# Side-chain edits in a minibinder against an HTH marR-type domain-containing protein

The target is an HTH marR-type domain-containing protein.

Target sequence: MLVKQQAVRPAGLTVAQYAALLVLNDHPGVSAAELARRCRVTPQTMTTILRNLEAADLIVRVPHEVHRNVLETRLTEAGRAAFEVADERASAVERRLADEFSAEERETLRALLARCSKVLTEQA

Starting binder sequence: SAASVFLTVLIPVTKAPPDGLLEVIESSAESVVEELKELADEDDEDAEEERERVKRAGQLALLLASVLLADEGLSSEDRVAFNIADAAIGDQ

Folding the sequences together gives this model.
Amino acid sequence: MLVKQQAVRPAGLTVAQYAALLVLNDHPGVSAAELARRCRVTPQTMTTILRNLEAADLIVRVPHEVHRNVLETRLTEAGRAAFEVADERASAVERRLADEFSAEERETLRALLARCSKVLTEQA
Amino acid sequence: SAASVFLTVLIPVTKAPPDGLLEVIESSAESVVEELKELADEDDEDAEEERERVKRAGQLALLLASVLLADEGLSSEDRVAFNIADAAIGDQ
Repeated sequence: MLVKQQAVRPAGLTVAQYAALLVLNDHPGVSAAELARRCRVTPQTMTTILRNLEAADLIVRVPHEVHRNVLETRLTEAGRAAFEVADERASAVERRLADEFSAEERETLRALLARCSKVLTEQA
Repeated sequence: SAASVFLTVLIPVTKAPPDGLLEVIESSAESVVEELKELADEDDEDAEEERERVKRAGQLALLLASVLLADEGLSSEDRVAFNIADAAIGDQ
């Protein structure tokens, strides 16, 4: 199991669930359709994600007061808490990997990958 | 192989221009998912071990690409794309 999934797992989340919560933290009250677009998943995939998050009491879905056919999605208090734990742990993974390399080493790695790309493209 | 998957994800994603990054992340993840589905259709222990290595390679390549690109700043949309691609691969 990859490091990032292990980082968010103690909050009880898959990476897909974490990504949905990240969007809801930035854009509270969005519809399921808008959330699917921002998470770049199919509506069917988002329906599954939201069902599981709602069952875990991490989100609520409420009809819009004026447009009762539209459902707004918001984090619960528990959802916000779970998101904050997962986000800190996921960010820490990225920071630890970044700190392993100096800026100079990252530049070197990018240059080496560019050379690989050039060889493979010209091989065609 | 897992090494081939690692490079075929890492190189295009790290080279993508900012306005093409989201599409490259998505297409790279789709390619890994397709290879994982092909390996799942094989019914032997060696195919299962290779499937796990390919999965880890794809996810590691995306993570490393995100770290390398972070020096220029990643938007929230880019962070979402990386996380969703990771999940799509991991769910296989």

All structures and binding outcomes described here are computed predictions, not measurements.

## 1. I11E

With I11E, affinity for the target will probably stay put. In binder helix 1, Ile11 rests against target Leu113, Cys116 and Ser117, whereas glutamate keeps only Ser117. Binder Lys15 also loses its hydrogen bond to that serine. Meanwhile, binder Leu7 picks up target Cys116 and Leu120, which may compensate for the lost hydrophobic contact. The starting design remains the incumbent.

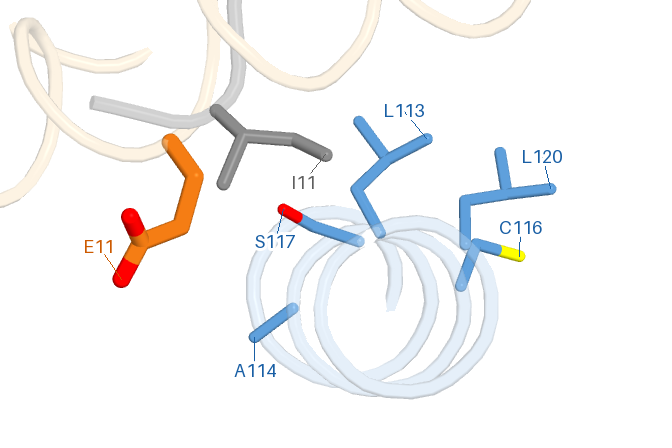
I11E is shown with the old side chain in gray, the new one in orange, and target Leu113, Ala114, Cys116, Ser117 and Leu120 in blue. Throughout, dashed lines are the polar contacts of just the one model drawn; some don't hold up in repeat predictions, and the text doesn't count them.

## 2. V5A

Predicted binding, given V5A, stays level. Neither valine nor alanine at this helix 1 position makes a lasting contact with the target, so trimming it plausibly costs the interface little. Binder Leu63 gains a contact with target Val93 without evident benefit, and the edit is not kept.

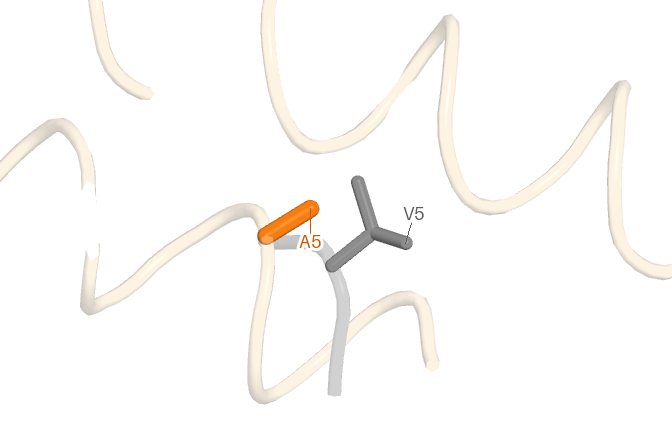
V5A is shown with no target residue near enough to be drawn.

## 3. G90A

The G90A variant is modelled as an affinity-neutral change. Alanine generally suits a helix better than glycine does, but here in binder helix 4 either residue only grazes target Gln5. The contact between binder Gln59 and target Leu2 fades, and the incumbent stands.

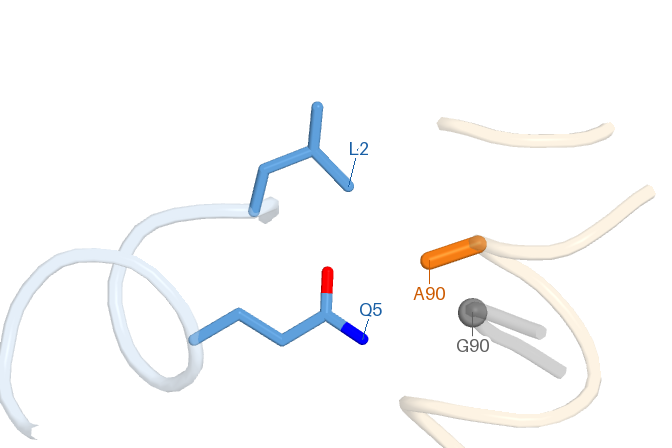
G90A appears beside target Leu2 and Gln5.

## 4. E26W

With E26W, affinity is expected to increase. Glu26, in binder helix 2, forms a salt bridge with Arg40 in a target loop, and tryptophan instead lies against that arginine. A broad aromatic ring is a good partner for arginine and may be worth more than an ion pair that competes with water. Elsewhere, binder Leu64 gains target Leu97, while binder Gln59 and Asp71 lose packing against target Leu2 and Arg106, respectively. This variant becomes the incumbent.

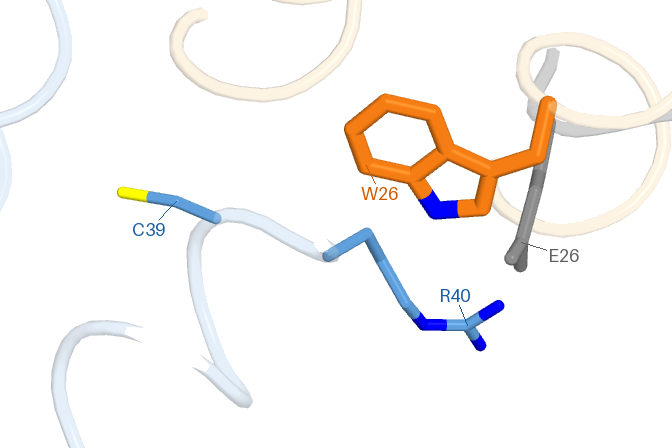
E26W is drawn with target Cys39 and Arg40.

## 5. I84M

Computed binding, given I84M, rises sharply. Ile84, in binder helix 4, touches target Ala19 and Cys39. Methionine holds both and extends to target Ala16. Its longer, unbranched chain probably follows the surface formed by these small residues more closely, and it also tends to sit more comfortably in a helix. The edit is carried forward alongside E26W.

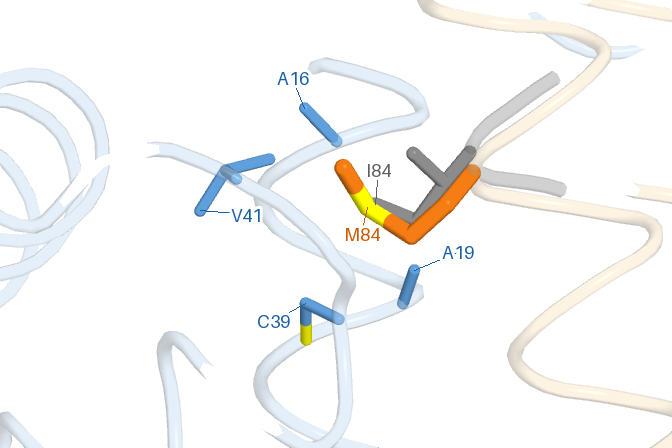
I84M is shown among target Ala16, Ala19, Cys39 and Val41.

## 6. S76Q

For the complex, S76Q is predicted to be affinity-neutral. Ser76, in binder helix 4, already hydrogen-bonds to target Asp26. Glutamine preserves the bond and adds some packing against the aspartate, but the cost of ordering a longer side chain may cancel that gain. The incumbent keeps its serine.

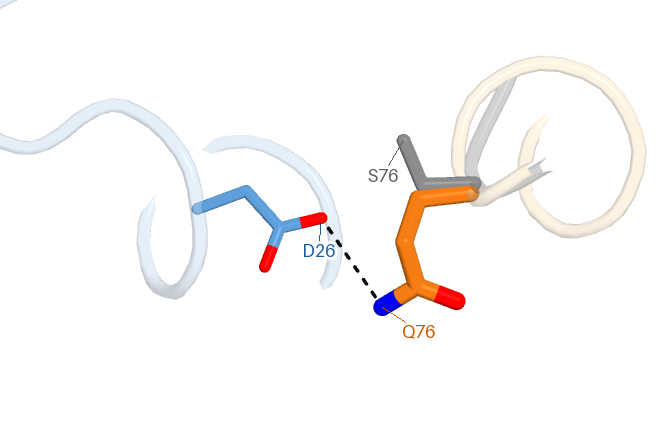
S76Q appears next to target Asp26.

## 7. V67R

With V67R, affinity is predicted to decrease steeply. Val67, in binder helix 3, nestles against target Glu94, Leu97 and Ala98. The arginine variant cannot be placed reliably on the target, so its contacts are unknown. A likely reading is that a long, charged side chain does not fit a site suited to a compact nonpolar one, even with a glutamate nearby. Valine stays.

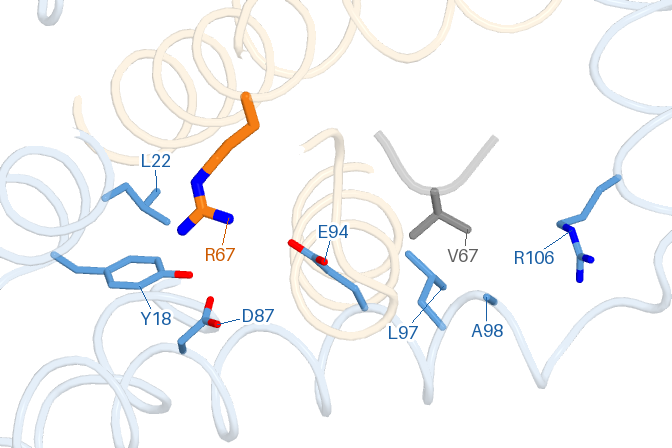
V67R is laid onto the earlier design's pose, with target residues including Glu94, Leu97, Ala98 and Arg106.

## 8. L63H

Modelled binding, given L63H, drops a long way. Binder Leu63 sits one turn from Val67 and leans on target Leu97. Histidine merely brushes target Lys4, Val93, Glu94 and Leu97, and binder Asp86 loses its contact with Lys4. The polar ring seems a poor substitute for close packing between leucines, and the edit is dropped.

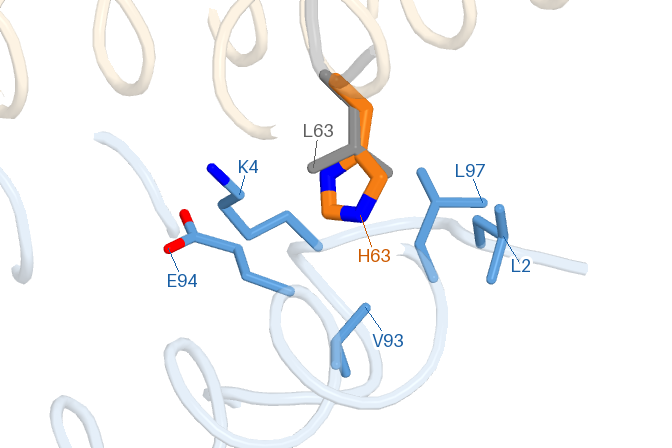
L63H is drawn with target Leu2, Lys4, Val93, Glu94 and Leu97.

## 9. Q59M

The Q59M variant is computed to be an affinity-neutral change. Gln59, in binder helix 3, only skims target Leu2, and methionine makes firmer contact with it. However, binder Ile11 loses its packing against target Cys116, as does binder Lys15 against target Ser117. These changes may offset each other, and the incumbent is unchanged.

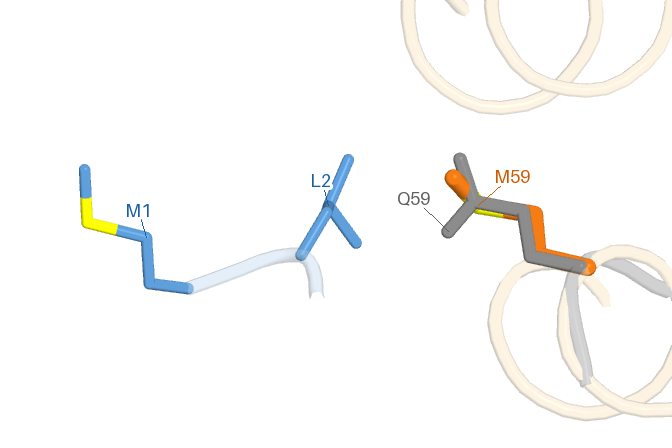
Q59M appears beside target Met1 and Leu2.

## 10. M84Y

With M84Y, affinity is expected to decrease greatly. Tyrosine still meets target Ala16 and Ala19 but gives up Cys39, which both isoleucine and methionine reach. A new contact between binder Arg79 and target Leu22 does not rescue it. Taken with I84M, this suggests that the site rewards flexible reach and has trouble housing a rigid ring. Methionine is retained.

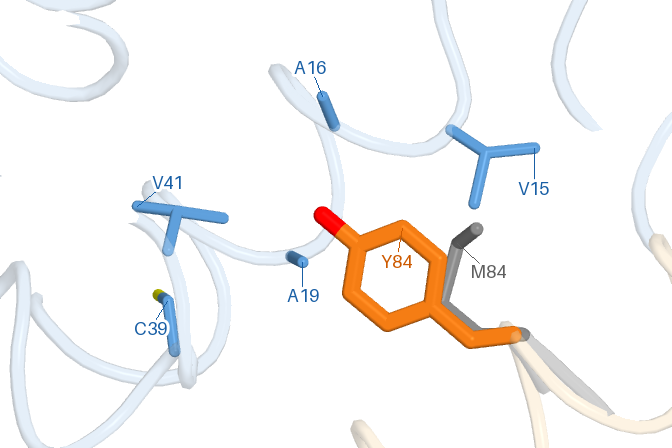
M84Y is shown with the old binder laid onto the new pose, near target Val15, Ala16, Ala19, Cys39 and Val41.

## 11. L64Y

Predicted binding, given L64Y, falls heavily. Both side chains at this helix 3 position contact target Leu97. Binder Asp71 loses its salt bridge to target Arg110, while binder Leu63, Arg79 and Asn83 gain target Val3, Leu22 and Ala19, respectively. The larger ring may shift how the binder sits, though the contacts do not fully explain so large a loss. The incumbent stands.

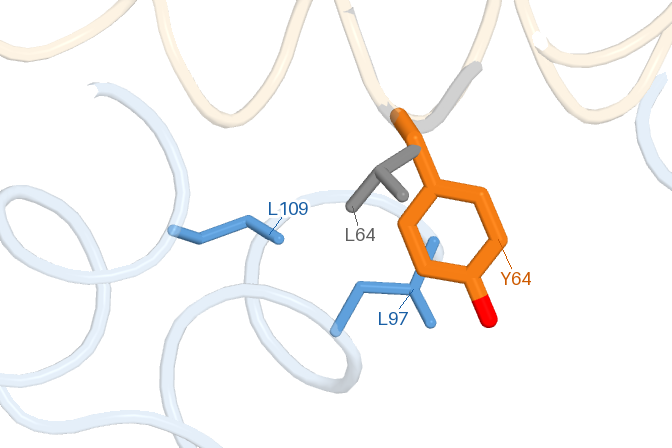
L64Y is drawn with target Leu97 and Leu109.

## 12. D86V

For the complex, D86V is modelled as a strongly affinity-reducing change. Asp86, in binder helix 4, lies against target Lys4, whereas valine contacts target Leu2 instead. Binder Arg79 and Asn83 gain target Leu22 and Val15, respectively. Removing a negative charge beside the lysine may be the problem, although no salt bridge is seen there. Aspartate stays.

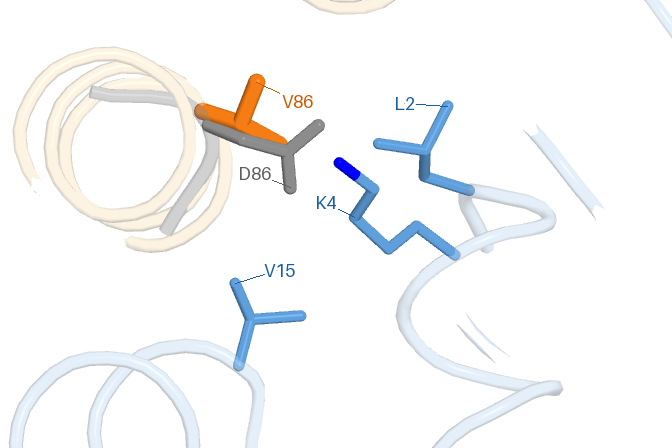
D86V appears with target Leu2, Lys4 and Val15.

## 13. A87V

With A87V, affinity will probably decrease. Ala87, in binder helix 4, fits against target Val15 and Ala16, and valine finds no further partners. Binder Asn83 gains target Val15, but binder Asp86 loses target Lys4. The extra branching may crowd a place where the helices approach closely, and the edit is left behind.

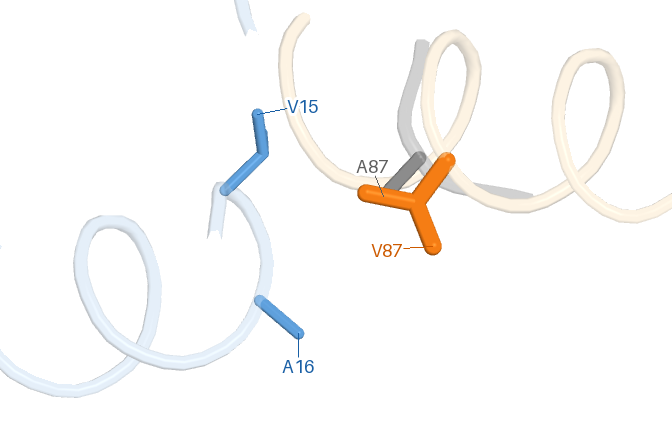
A87V is shown against target Val15 and Ala16.

## 14. L68W

Computed binding, given L68W, drops. Leu68, in binder helix 3, contacts target Arg106, Leu109 and Arg110, with a backbone hydrogen bond to the last. Tryptophan exchanges Arg110 for target Leu113 and loses that bond, which may account for the decline. Binder Asn83 also gains target Ala19, while binder Lys15 loses packing against target Ser117. The incumbent keeps leucine.

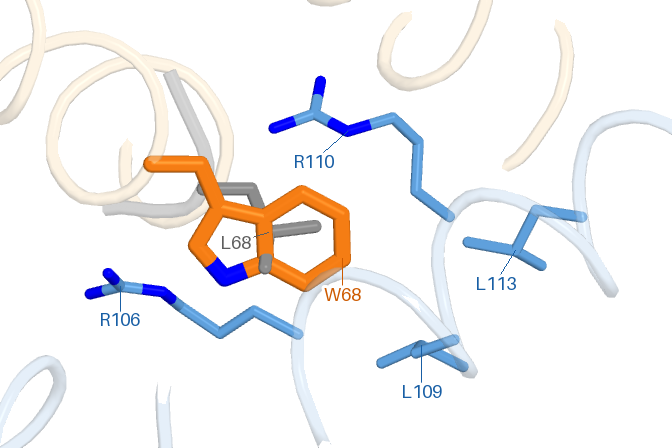
L68W is drawn with target Arg106, Leu109, Arg110 and Leu113.

## 15. V80T

The V80T variant is predicted to be affinity-reducing. Val80, in binder helix 4, covers target Leu22, Val23 and Cys39, and threonine retains only Val23. The two side chains are similar in shape, so the likely cost is placing a hydroxyl on a nonpolar patch. Binder Asn83 gains target Ala19, but binder helix 1 loses some packing against target Cys116 and Ser117. The edit is not kept.

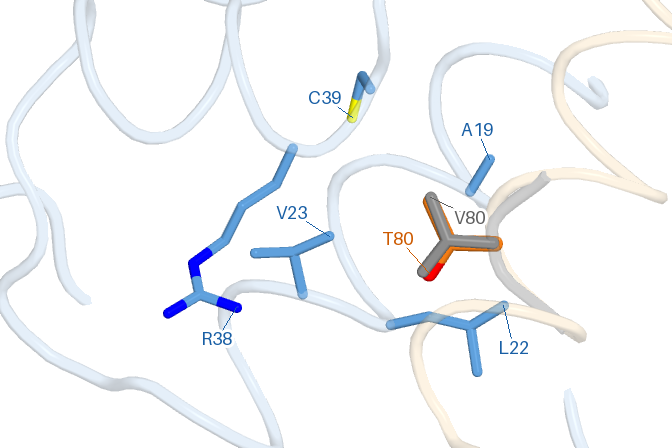
V80T appears among target Ala19, Leu22, Val23, Arg38 and Cys39.

## 16. K15A

With K15A, affinity is expected to increase. Lys15, in binder helix 1, lies along target Ser117 and hydrogen-bonds to it, whereas alanine makes only glancing contact with target Ala114 and Ser117. The gains appear at target Arg110, which now touches binder Thr14 and forms a salt bridge with binder Glu72. Removing a long, positive side chain may let that arginine settle against the binder. This variant becomes the incumbent.

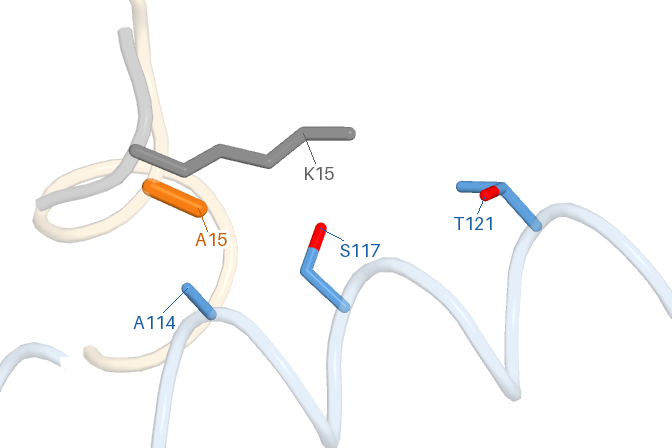
K15A is shown with target Ala114, Ser117 and Thr121.

## The resulting design

The best design overall carries E26W+I84M+K15A. It is predicted to bind far better than the start, and its interface is modelled with confidence.

Final binder sequence: SAASVFLTVLIPVTAAPPDGLLEVIWSSAESVVEELKELADEDDEDAEEERERVKRAGQLALLLASVLLADEGLSSEDRVAFNMADAAIGDQ

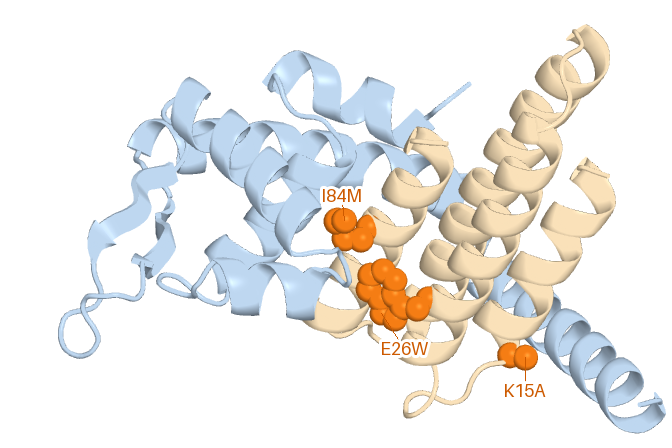
The whole final complex is shown with the target in pale blue, the binder in pale orange, and the side chains that differ from the start as orange spheres.

## What this target wants from a binder

The predictions favor closely fitted, nonpolar side chains on binder helices 3 and 4. On helix 3, Leu63, Leu64 and Val67 gather around target Leu97, while binder Leu68 meets target Arg106 and Leu109. On helix 4, the preferred residues are valine at 80 for target Leu22, Val23 and Cys39, flexible methionine at 84 for target Ala16, Ala19 and Cys39, and small alanine at 87 for target Val15 and Ala16.

Around this core, they favor tryptophan at binder position 26 against target Arg40, aspartate at 86 beside target Lys4, and alanine over lysine at 15. Binder Asp71 and Glu72 pair with target Arg110, although no edit tests them directly. Binder positions 5, 11, 59, 76 and 90 tolerate the substitutions tried, so an added contact alone is no promise of better predicted affinity.

In the binder, the predictions argue against bulky aromatics at 64, 68 and 84, polar or charged replacements at 63, 67 and 80, and valine at 86 or 87.